The site on this target sets a binder a mixed chemical problem. Greasy side chains (Ile6, Ile10, Ile13, Phe32, Met107, Val109, Ile112) lie close to charged ones: Glu17, Glu81, Asp106 and Glu110 are acidic, Lys20 and Lys74 basic. A binder has to cover the oily surface without stranding a charge, and it can also pair its backbone with the target strand around Met107 to Val109.

The target is the hydrogenase maturation factor HypA from a Marinimicrobia bacterium, a member of a family that helps deliver nickel to hydrogenases. The binder is a nanobody, whose three variable loops are called CDR1, CDR2 and CDR3. Its residues are counted straight along the chain shown, not by an antibody numbering scheme.

Target sequence: MHELTIAQNIISIVEEEVAKQSNSGTVKKIFFKAGKMHAIIPESLQFGFKVLKKESRIVDKATLEIDEIPLRIKCKRCGLEKNIEEPMFYCSKCNSFDIEIISGMDMFVESIEYEDEIDKEEGEDTV

Starting nanobody: QVQLQESGGGLVQAGGSLRLSCAASGSVASFKTAGWYRQAPGKQRELVAVIRGGRIYYADSVKGRFTISRDNAKNTVYLQMDSLRPEDTAVYYCNALGSGYISFRYWGQGTQVTVSS

In silico complex, binder last:
Amino acid sequence: MHELTIAQNIISIVEEEVAKQSNSGTVKKIFFKAGKMHAIIPESLQFGFKVLKKESRIVDKATLEIDEIPLRIKCKRCGLEKNIEEPMFYCSKCNSFDIEIISGMDMFVESIEYEDEIDKEEGEDTV
Amino acid sequence: QVQLQESGGGLVQAGGSLRLSCAASGSVASFKTAGWYRQAPGKQRELVAVIRGGRIYYADSVKGRFTISRDNAKNTVYLQMDSLRPEDTAVYYCNALGSGYISFRYWGQGTQVTVSS
Repeated sequence: MHELTIAQNIISIVEEEVAKQSNSGTVKKIFFKAGKMHAIIPESLQFGFKVLKKESRIVDKATLEIDEIPLRIKCKRCGLEKNIEEPMFYCSKCNSFDIEIISGMDMFVESIEYEDEIDKEEGEDTV
Repeated sequence: QVQLQESGGGLVQAGGSLRLSCAASGSVASFKTAGWYRQAPGKQRELVAVIRGGRIYYADSVKGRFTISRDNAKNTVYLQMDSLRPEDTAVYYCNALGSGYISFRYWGQGTQVTVSS
């Protein structure tokens, strides 16, 4: 359910980006970054993506690559930086609550790779 | 269509200052998060500064010398670099995340900063 909604949003943002680029091509691969705070289950997201992409001529043949971004914090008092497994925002060294969250809060498409309309060198397409 | 363009790089003497700008063009009205990274020759790209809403983070190596800011009206992000050192020499890249629950991440092409001793 949660991952199905995320899959739909990924497809929508990719379709929007393709439209902005005035590109008529189709997408080969989507590089998606998931902040650890969102607790994405990769297998569930992949399943939702495979189901939903069939309705889009732009992404129906695309693959989805999912990478998790660690939840990382820095203590503003003592400077300790660390990845944390739970969203407990205090410094484990000095117990300060004065914490910067460096990463792990966002979900975004890092990039997309388009299908090659003109193959590169000779080996494939020669013309 | 949507592009980020850095400007303000160049050659400067140690102890000097530079101000980098990162302007967004195209149909994106605003960014949720924007930041600066740098990559020196032979080194991995490292985070320099990020601004998200009212929260700001600086890498230890630049804290107290660099200041990130943004002008929402111009959709532009700045990096004021003071007390520059030769080890600050790098290509500086801006990036931004668009608004929304799931967004798209945009990168600039980079601007060279060279600090001579």

Every structure and ranking here is a computer model's prediction, and none has been tested in the laboratory. Each variant is compared with the incumbent, the best design so far, which at first is the starting nanobody.

### Variant 1: positions 57 and 106

Q: Tyr57 sits in CDR2 and Tyr106 in CDR3. What happens with arginine in place of Tyr57 and aspartate in place of Tyr106?

A: The variant ranks far worse, and the incumbent stays. In the starting design, Tyr57 lies against the target's Lys74, Glu81 and Ile102 and hydrogen-bonds to Glu81, while Tyr106 rests on Glu17 and hydrogen-bonds to it. With both substitutions the model finds no reliable placement, so there are no new contacts to read. Aspartate probably suits this spot badly, since it sets a negative charge near the target's Glu17, but the pair cannot be separated here.

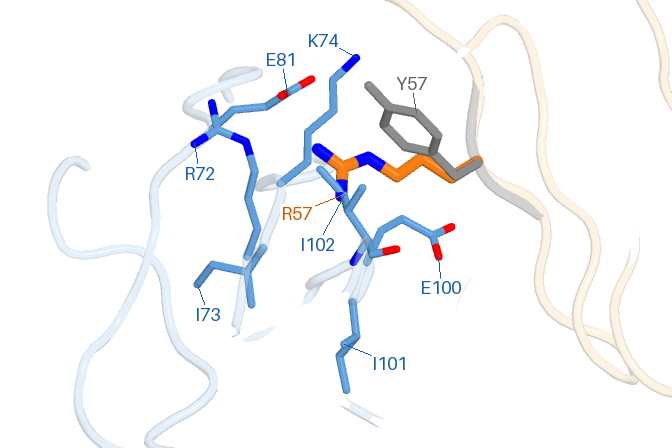
Arginine (orange) in place of the binder's Tyr57 (gray), laid onto the earlier pose, with target residues including Lys74, Glu81 and Ile102 in blue. Here and below, any dashes link polar atoms that lie close in one sampled model; the description keeps to bonds found in a majority of the models.

### Variant 2: positions 27 and 105

Q: Ser27 in CDR1 lies at the rim, just brushing the target's Lys20. Arg105 in CDR3 is far more engaged. How does the design fare with tyrosine in place of Ser27 and proline in place of Arg105?

A: It comes out far behind in the prediction, and the incumbent is kept. Arg105 forms a salt bridge with the target's Glu110, lies over Phe108 and pairs its backbone with Val109. The model no longer places the variant with any certainty. A likely contributor is that proline has no positive charge to offer Glu110, though the tyrosine substitution may also matter.

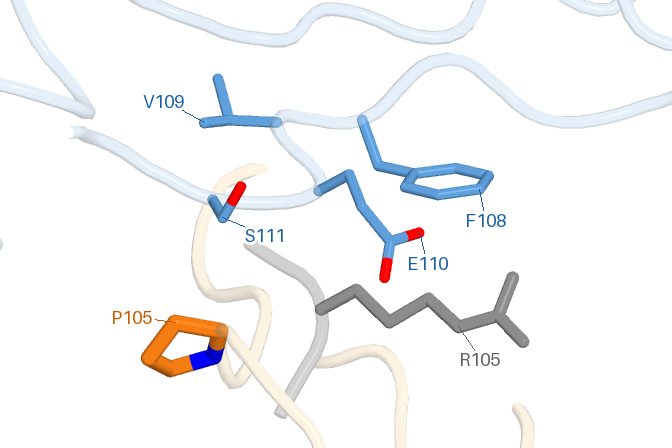
Proline in place of the binder's Arg105, laid onto the earlier pose, beside the target's Phe108, Val109 and Glu110.

### Variant 3: positions 33 and 103

Q: Thr33 in CDR1 makes only a passing contact with the target's Asp106. Ser103, in CDR3, pairs through its backbone with Met107 and Val109. What do two small trims do, serine in place of Thr33 and alanine in place of Ser103?

A: The modelled interface improves, and this variant becomes the incumbent. Ala103 keeps both backbone hydrogen bonds, as expected of contacts that do not use the side chain. Ser33 has no lasting contact with the target. Elsewhere, Tyr57 no longer lies against Glu81, though it still hydrogen-bonds to it, and Ile102 loses Ile6. Nothing in these contacts explains the gain, and the two substitutions cannot be credited separately.

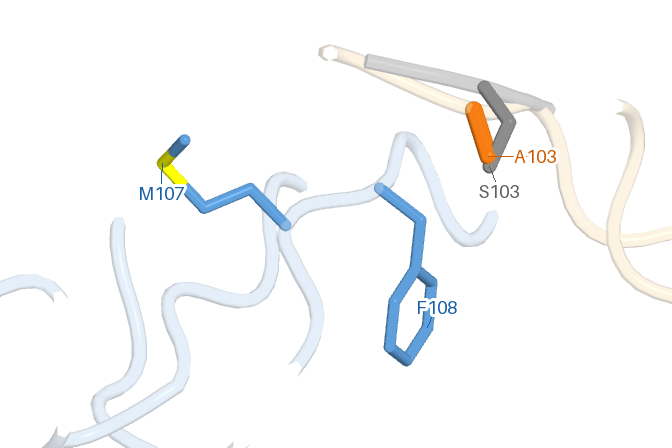
Alanine in place of the binder's Ser103, near the target's Met107 and Phe108.

### Variant 4: positions 103 and 104

Q: The incumbent now carries Ala103, next to Phe104, whose ring covers the target's Ile13, Glu17, Val109 and Ile112. What follows from leucine in place of Ala103 and lysine in place of Phe104?

A: This variant ranks far worse, so the incumbent stands. The model gives no dependable arrangement for either new residue. Lysine could in principle attract Glu17, but it would also bring a charge to a patch that is otherwise greasy, which probably costs more than it gains. Leucine's extra bulk at position 103 may add to the trouble.

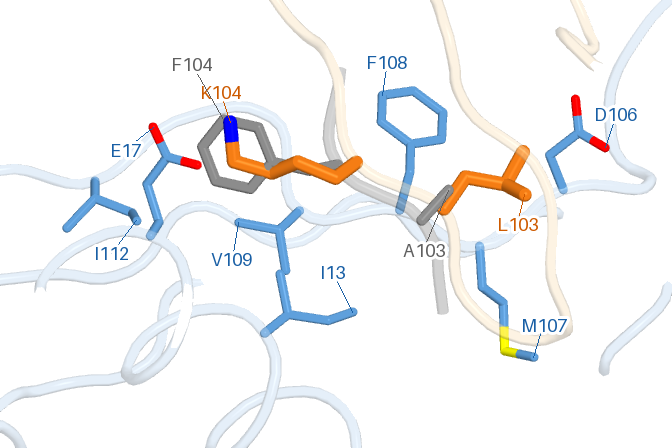
Lysine in place of Phe104 and leucine in place of Ala103 on the binder, near the target's Ile13, Glu17, Val109 and Ile112.

### Variant 5: positions 55 and 103

Q: Arg55 in CDR2 only grazes the target's Ile101. Does the interface tolerate phenylalanine in place of Arg55 together with isoleucine in place of Ala103?

A: The prediction puts it far behind, and the incumbent is unchanged. Once more the model cannot settle the complex. Both designs with a large aliphatic residue at position 103 have now fared badly, which fits a limit on size there. Each also carried a second substitution, so this remains a suspicion.

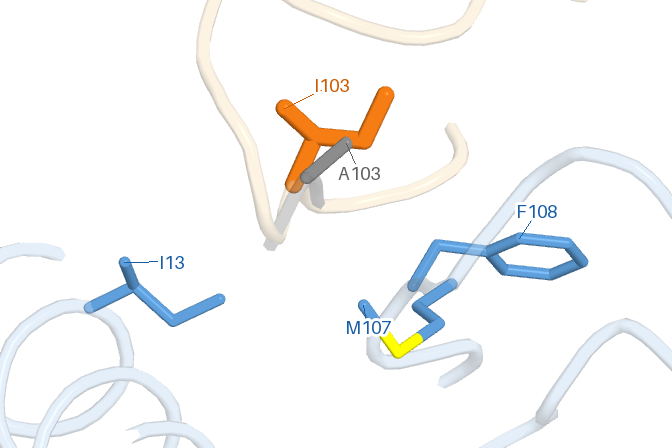
Isoleucine in place of the binder's Ala103, near the target's Ile13, Met107 and Phe108.

### Variant 6: positions 57 and 105

Q: In the incumbent, Tyr57 hydrogen-bonds to Glu81 and lies against Glu100 and Ile102. What if tryptophan in place of Tyr57 is joined by proline in place of Arg105?

A: The variant ranks far worse and is set aside. Tryptophan keeps an aromatic surface at position 57, yet no trustworthy pose emerges. Proline at 105 is common to this variant and Variant 2, and both times the positive charge facing Glu110 is gone. That makes proline the likelier culprit, without clearing tryptophan.

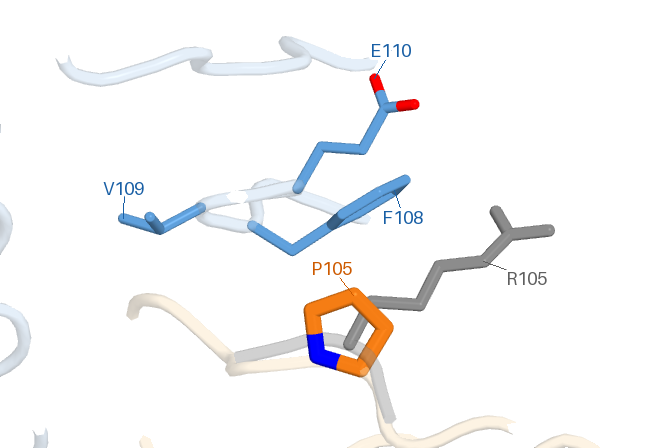
Proline in place of the binder's Arg105, near the target's Phe108, Val109 and Glu110.

### Variant 7: positions 52 and 101

Q: Arg52 in CDR2 forms a salt bridge with the target's Asp106, and Tyr101 in CDR3 covers Ile6 and Met107. What changes with methionine in place of Arg52 and phenylalanine in place of Tyr101?

A: It falls far behind in the prediction, and the incumbent remains. This time the contacts can be read. Phe101 still covers Ile6 and Met107 and adds Asn9, whereas Met52 has no steady contact with the target. The loss of a positive charge opposite Asp106 is therefore the more plausible cause.

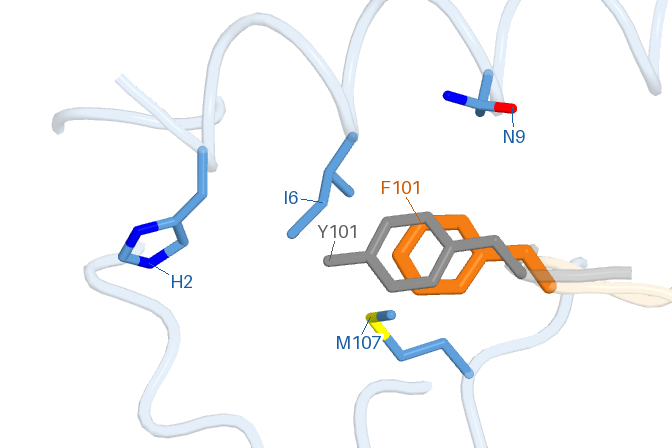
Phenylalanine in place of the binder's Tyr101, near the target's His2, Ile6, Asn9 and Met107.

### Variant 8: positions 57 and 97

Q: Leu97 in CDR3 rests on the target's Asp106 and Phe108. How does the incumbent respond to histidine in place of Tyr57 and valine in place of Leu97?

A: The variant ranks worse, and the incumbent is retained. His57 keeps Ile102 but loses Glu100 and the hydrogen bond to Glu81. Val97 keeps only a light contact with Phe108. The backbone bond from Ala103 to Met107 also disappears, while Ile102 gains Ile6 and Phe104 gains Ser111. Both new side chains are smaller and probably cover less of the target.

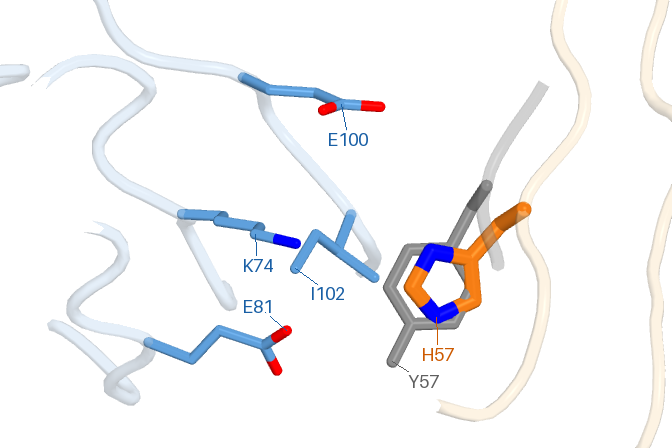
Histidine in place of the binder's Tyr57, near the target's Lys74, Glu81, Glu100 and Ile102.

### Variant 9: positions 27 and 55

Q: Two lightly engaged positions change together: glutamate in place of Ser27, near Lys20, and valine in place of Arg55, near Ile101. Does either end of the rim matter?

A: The ranking is essentially level, and the incumbent is not replaced. Glu27 has a charge opposite to that of Lys20 but makes no more than a glancing contact. Val55 just reaches Glu100, and Arg52 now also lies against Met105. With so little contact at either position before or after, a small effect is unsurprising.

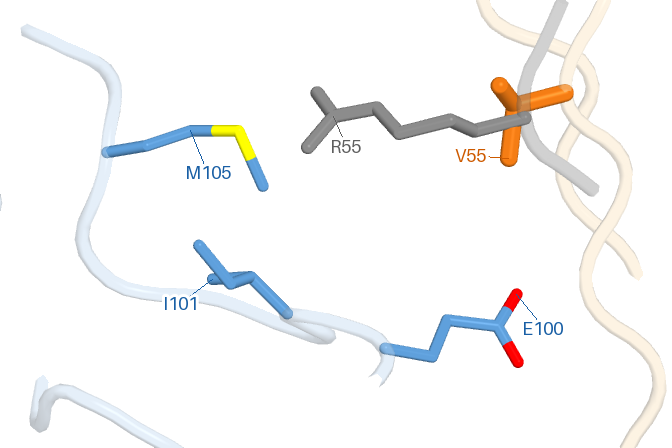
Valine in place of the binder's Arg55, near the target's Glu100, Ile101 and Met105.

### Variant 10: positions 34 and 102

Q: Ala34 in CDR1 has no steady contact with the target, while Ile102 in CDR3 sits among Asn9, Ile10, Phe32 and Met107. What comes of methionine in place of Ala34 and valine in place of Ile102?

A: The variant comes out ahead in the prediction and becomes the new incumbent. Val102 is slightly smaller but still greasy. It keeps Asn9, Ile10 and Phe32 and gives up Met107. Met34 still makes no steady target contact, so any help from it would be indirect. Arg52 gains Met105, but the contacts do not clearly account for the improvement or say which substitution brings it.

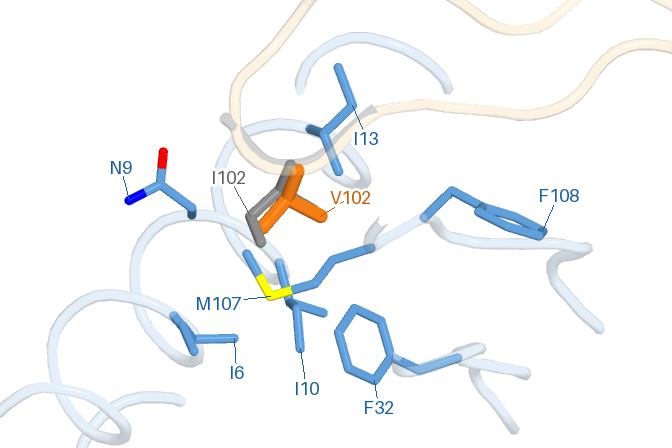
Valine in place of the binder's Ile102, near the target's Asn9, Ile10, Phe32 and Met107.

### Variant 11: positions 55 and 101

Q: With Val102 and Met34 in place, what do glycine in place of Arg55 and valine in place of Tyr101 do?

A: The variant ranks about level, so the incumbent stays. Gly55 loses a contact with Glu100 that was slight to begin with. Val101 gives up Ile6 and only skims Asn9 and Met107. The smaller side chain covers less, yet the prediction hardly responds, which suggests that Tyr101's bulk is not essential.

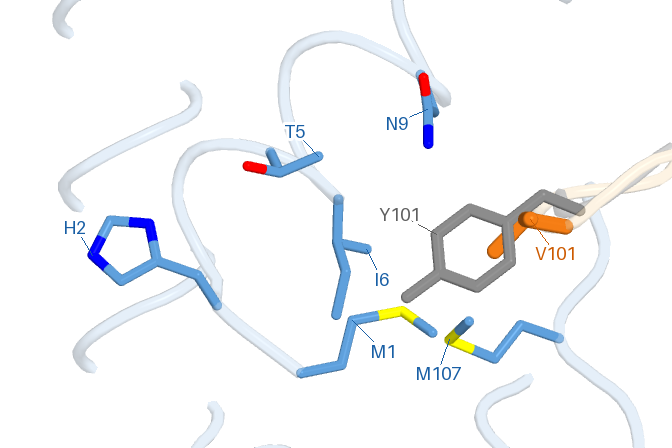
Valine in place of the binder's Tyr101, near the target's Ile6, Asn9 and Met107.

### Variant 12: positions 99 and 101

Q: Ser99 in CDR3 has no steady contact with the target. Does proline in place of Ser99 change the picture when valine again stands in place of Tyr101?

A: There is no real shift in rank, and the incumbent carries on. Pro99 stays clear of the target, and Val101 again makes only light contact with Asn9 and Met107. Val102 gains Met107, while Gln1 loses Lys20. This second level result fits the idea that position 101 is forgiving.

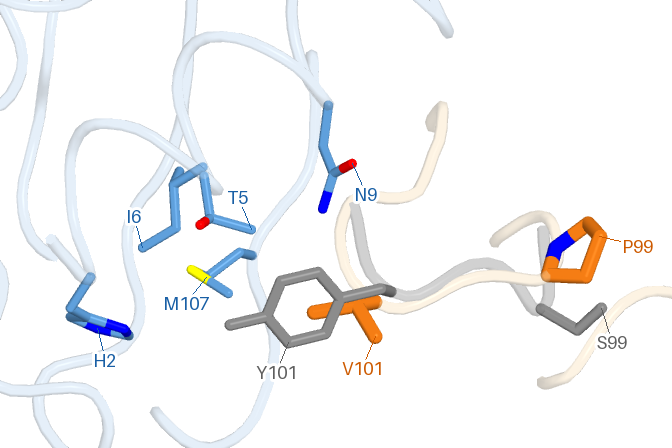
Valine in place of Tyr101 and proline in place of Ser99 on the binder, near the target's Ile6, Asn9 and Met107.

### Variant 13: positions 102 and 105

Q: Val102 now fills the space beside Asn9, Ile10 and Phe32. What happens with tryptophan in place of Val102 and histidine in place of Arg105?

A: The prediction places it far behind, and the incumbent holds. No credible pose is returned. Tryptophan is much larger than valine and may not fit, while histidine is a weaker source of positive charge for Glu110 than arginine. Either could contribute.

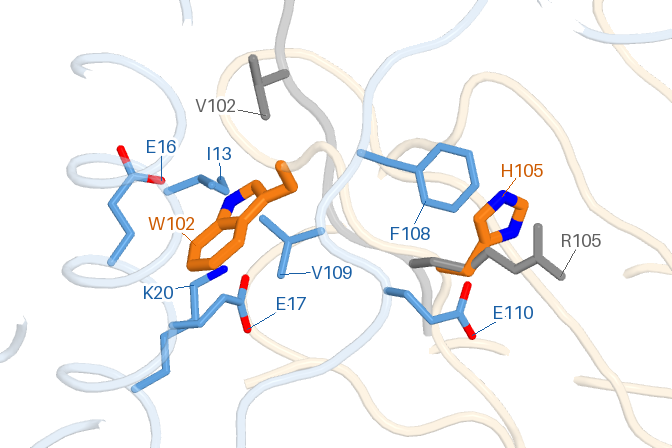
Tryptophan in place of Val102 and histidine in place of Arg105 on the binder, laid onto the earlier pose, with target residues including Ile13, Glu17, Phe108 and Glu110.

### Variant 14: positions 52 and 102

Q: What if both side chains shrink, with glycine in place of Arg52 and alanine in place of Val102?

A: The variant ranks far worse, leaving the incumbent in place. Arg52 had bridged to Asp106 and lain against Met105, and glycine can do neither with a side chain. Alanine offers less greasy surface than valine. The model finds no firm placement, so the damage cannot be divided between them.

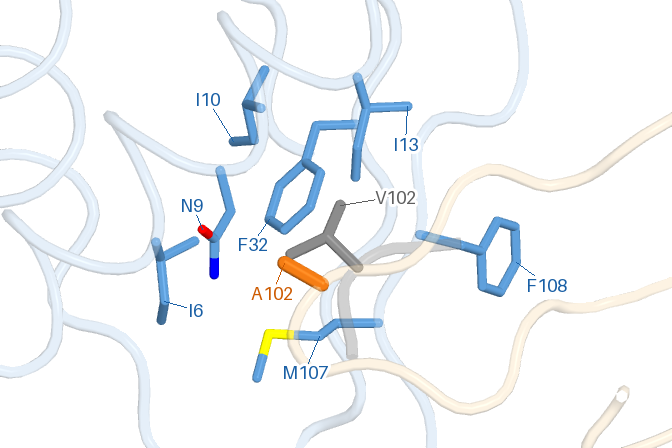
Alanine in place of the binder's Val102, near the target's Asn9, Ile10, Phe32 and Met107.

### Variant 15: positions 52 and 105

Q: Two arginines face acidic residues. What follows from threonine in place of Arg52 and glutamate in place of Arg105?

A: The modelled interface deteriorates, and the incumbent is kept. Thr52 has no steady contact with the target. Glu105 still lies over Phe108 and pairs its backbone with Val109, but its charge now sits close to the like charge of Glu110. Phe104 loses Ile112, and Trp107 loses its hydrogen bond to Glu110. Giving up two positive charges beside acidic residues is a likely reason.

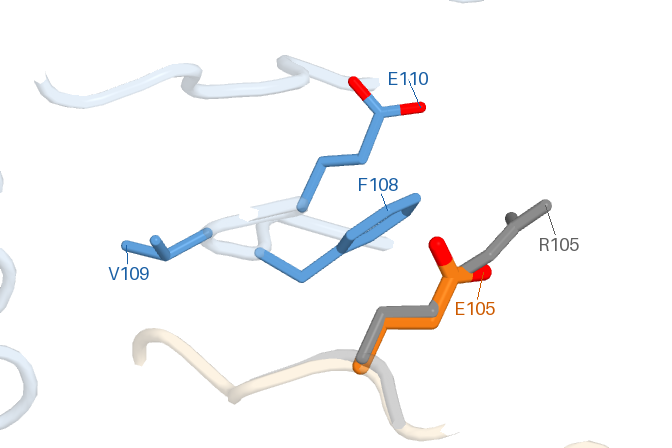
Glutamate in place of the binder's Arg105, near the target's Phe108, Val109 and Glu110.

### Variant 16: positions 57 and 104

Q: Arginine in place of Tyr57 returns, now with asparagine in place of Phe104. Can polar contacts stand in for aromatic ones?

A: This variant ranks worse, so the incumbent is not displaced. Arg57 forms a salt bridge with Glu81 but loses Ile102. Asn104 keeps Ile13 and hydrogen-bonds to Glu17, but loses Val109 and Ile112. Tyr106 loses its own hydrogen bond to Glu17, and Val102 exchanges Ile10 for Ile6 and Ile13. The new polar contacts probably do not repay the lost greasy cover.

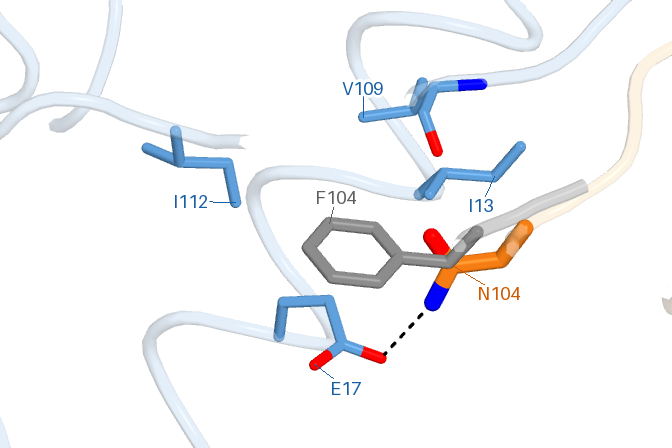
Asparagine in place of the binder's Phe104, near the target's Ile13, Glu17, Val109 and Ile112.

### What this target wants

The overall best is Variant 10. It differs from the starting nanobody by Ser33, Met34, Val102 and Ala103, and it ranks far better in the prediction.

Final sequence: QVQLQESGGGLVQAGGSLRLSCAASGSVASFKSMGWYRQAPGKQRELVAVIRGGRIYYADSVKGRFTISRDNAKNTVYLQMDSLRPEDTAVYYCNALGSGYVAFRYWGQGTQVTVSS

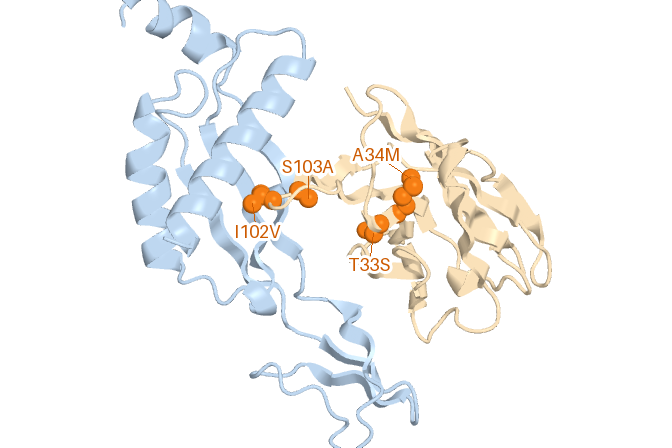
The whole final complex, with the target in pale blue, the binder in pale orange and the side chains that differ from the start as orange spheres.

The predictions favor a CDR3 that pairs its backbone with the target's Met107 and Val109 and fills the greasy surface beside them. Position 104 appears to want a large aromatic residue against Ile13, Val109 and Ile112: lysine and asparagine both appear in variants that fall behind. Position 102 favors a mid-sized greasy side chain, with valine in the best design and both tryptophan and alanine in far weaker ones. At position 103 alanine is the safe choice, and bulk is best avoided.

Positive charge matters at two places. Arginine at 52 faces Asp106, and arginine at 105 faces Glu110; every variant that replaces either one ranks worse. Tyrosine at 57 is also worth keeping, since arginine, tryptophan and histidine all appear in losing variants. Positions 27, 55 and 101 look more tolerant, at least for some substitutions.

All of these lessons carry a doubt, because every variant changes two residues at once. Lys32, which bridges to Asp106, and Trp107, which bonds to Glu110, are never varied, so their importance is inferred from contacts alone. The advice the predictions support is to keep the arginines opposite the acids, keep the greasy core snug, and avoid placing negative charge beside Glu17 or Glu110.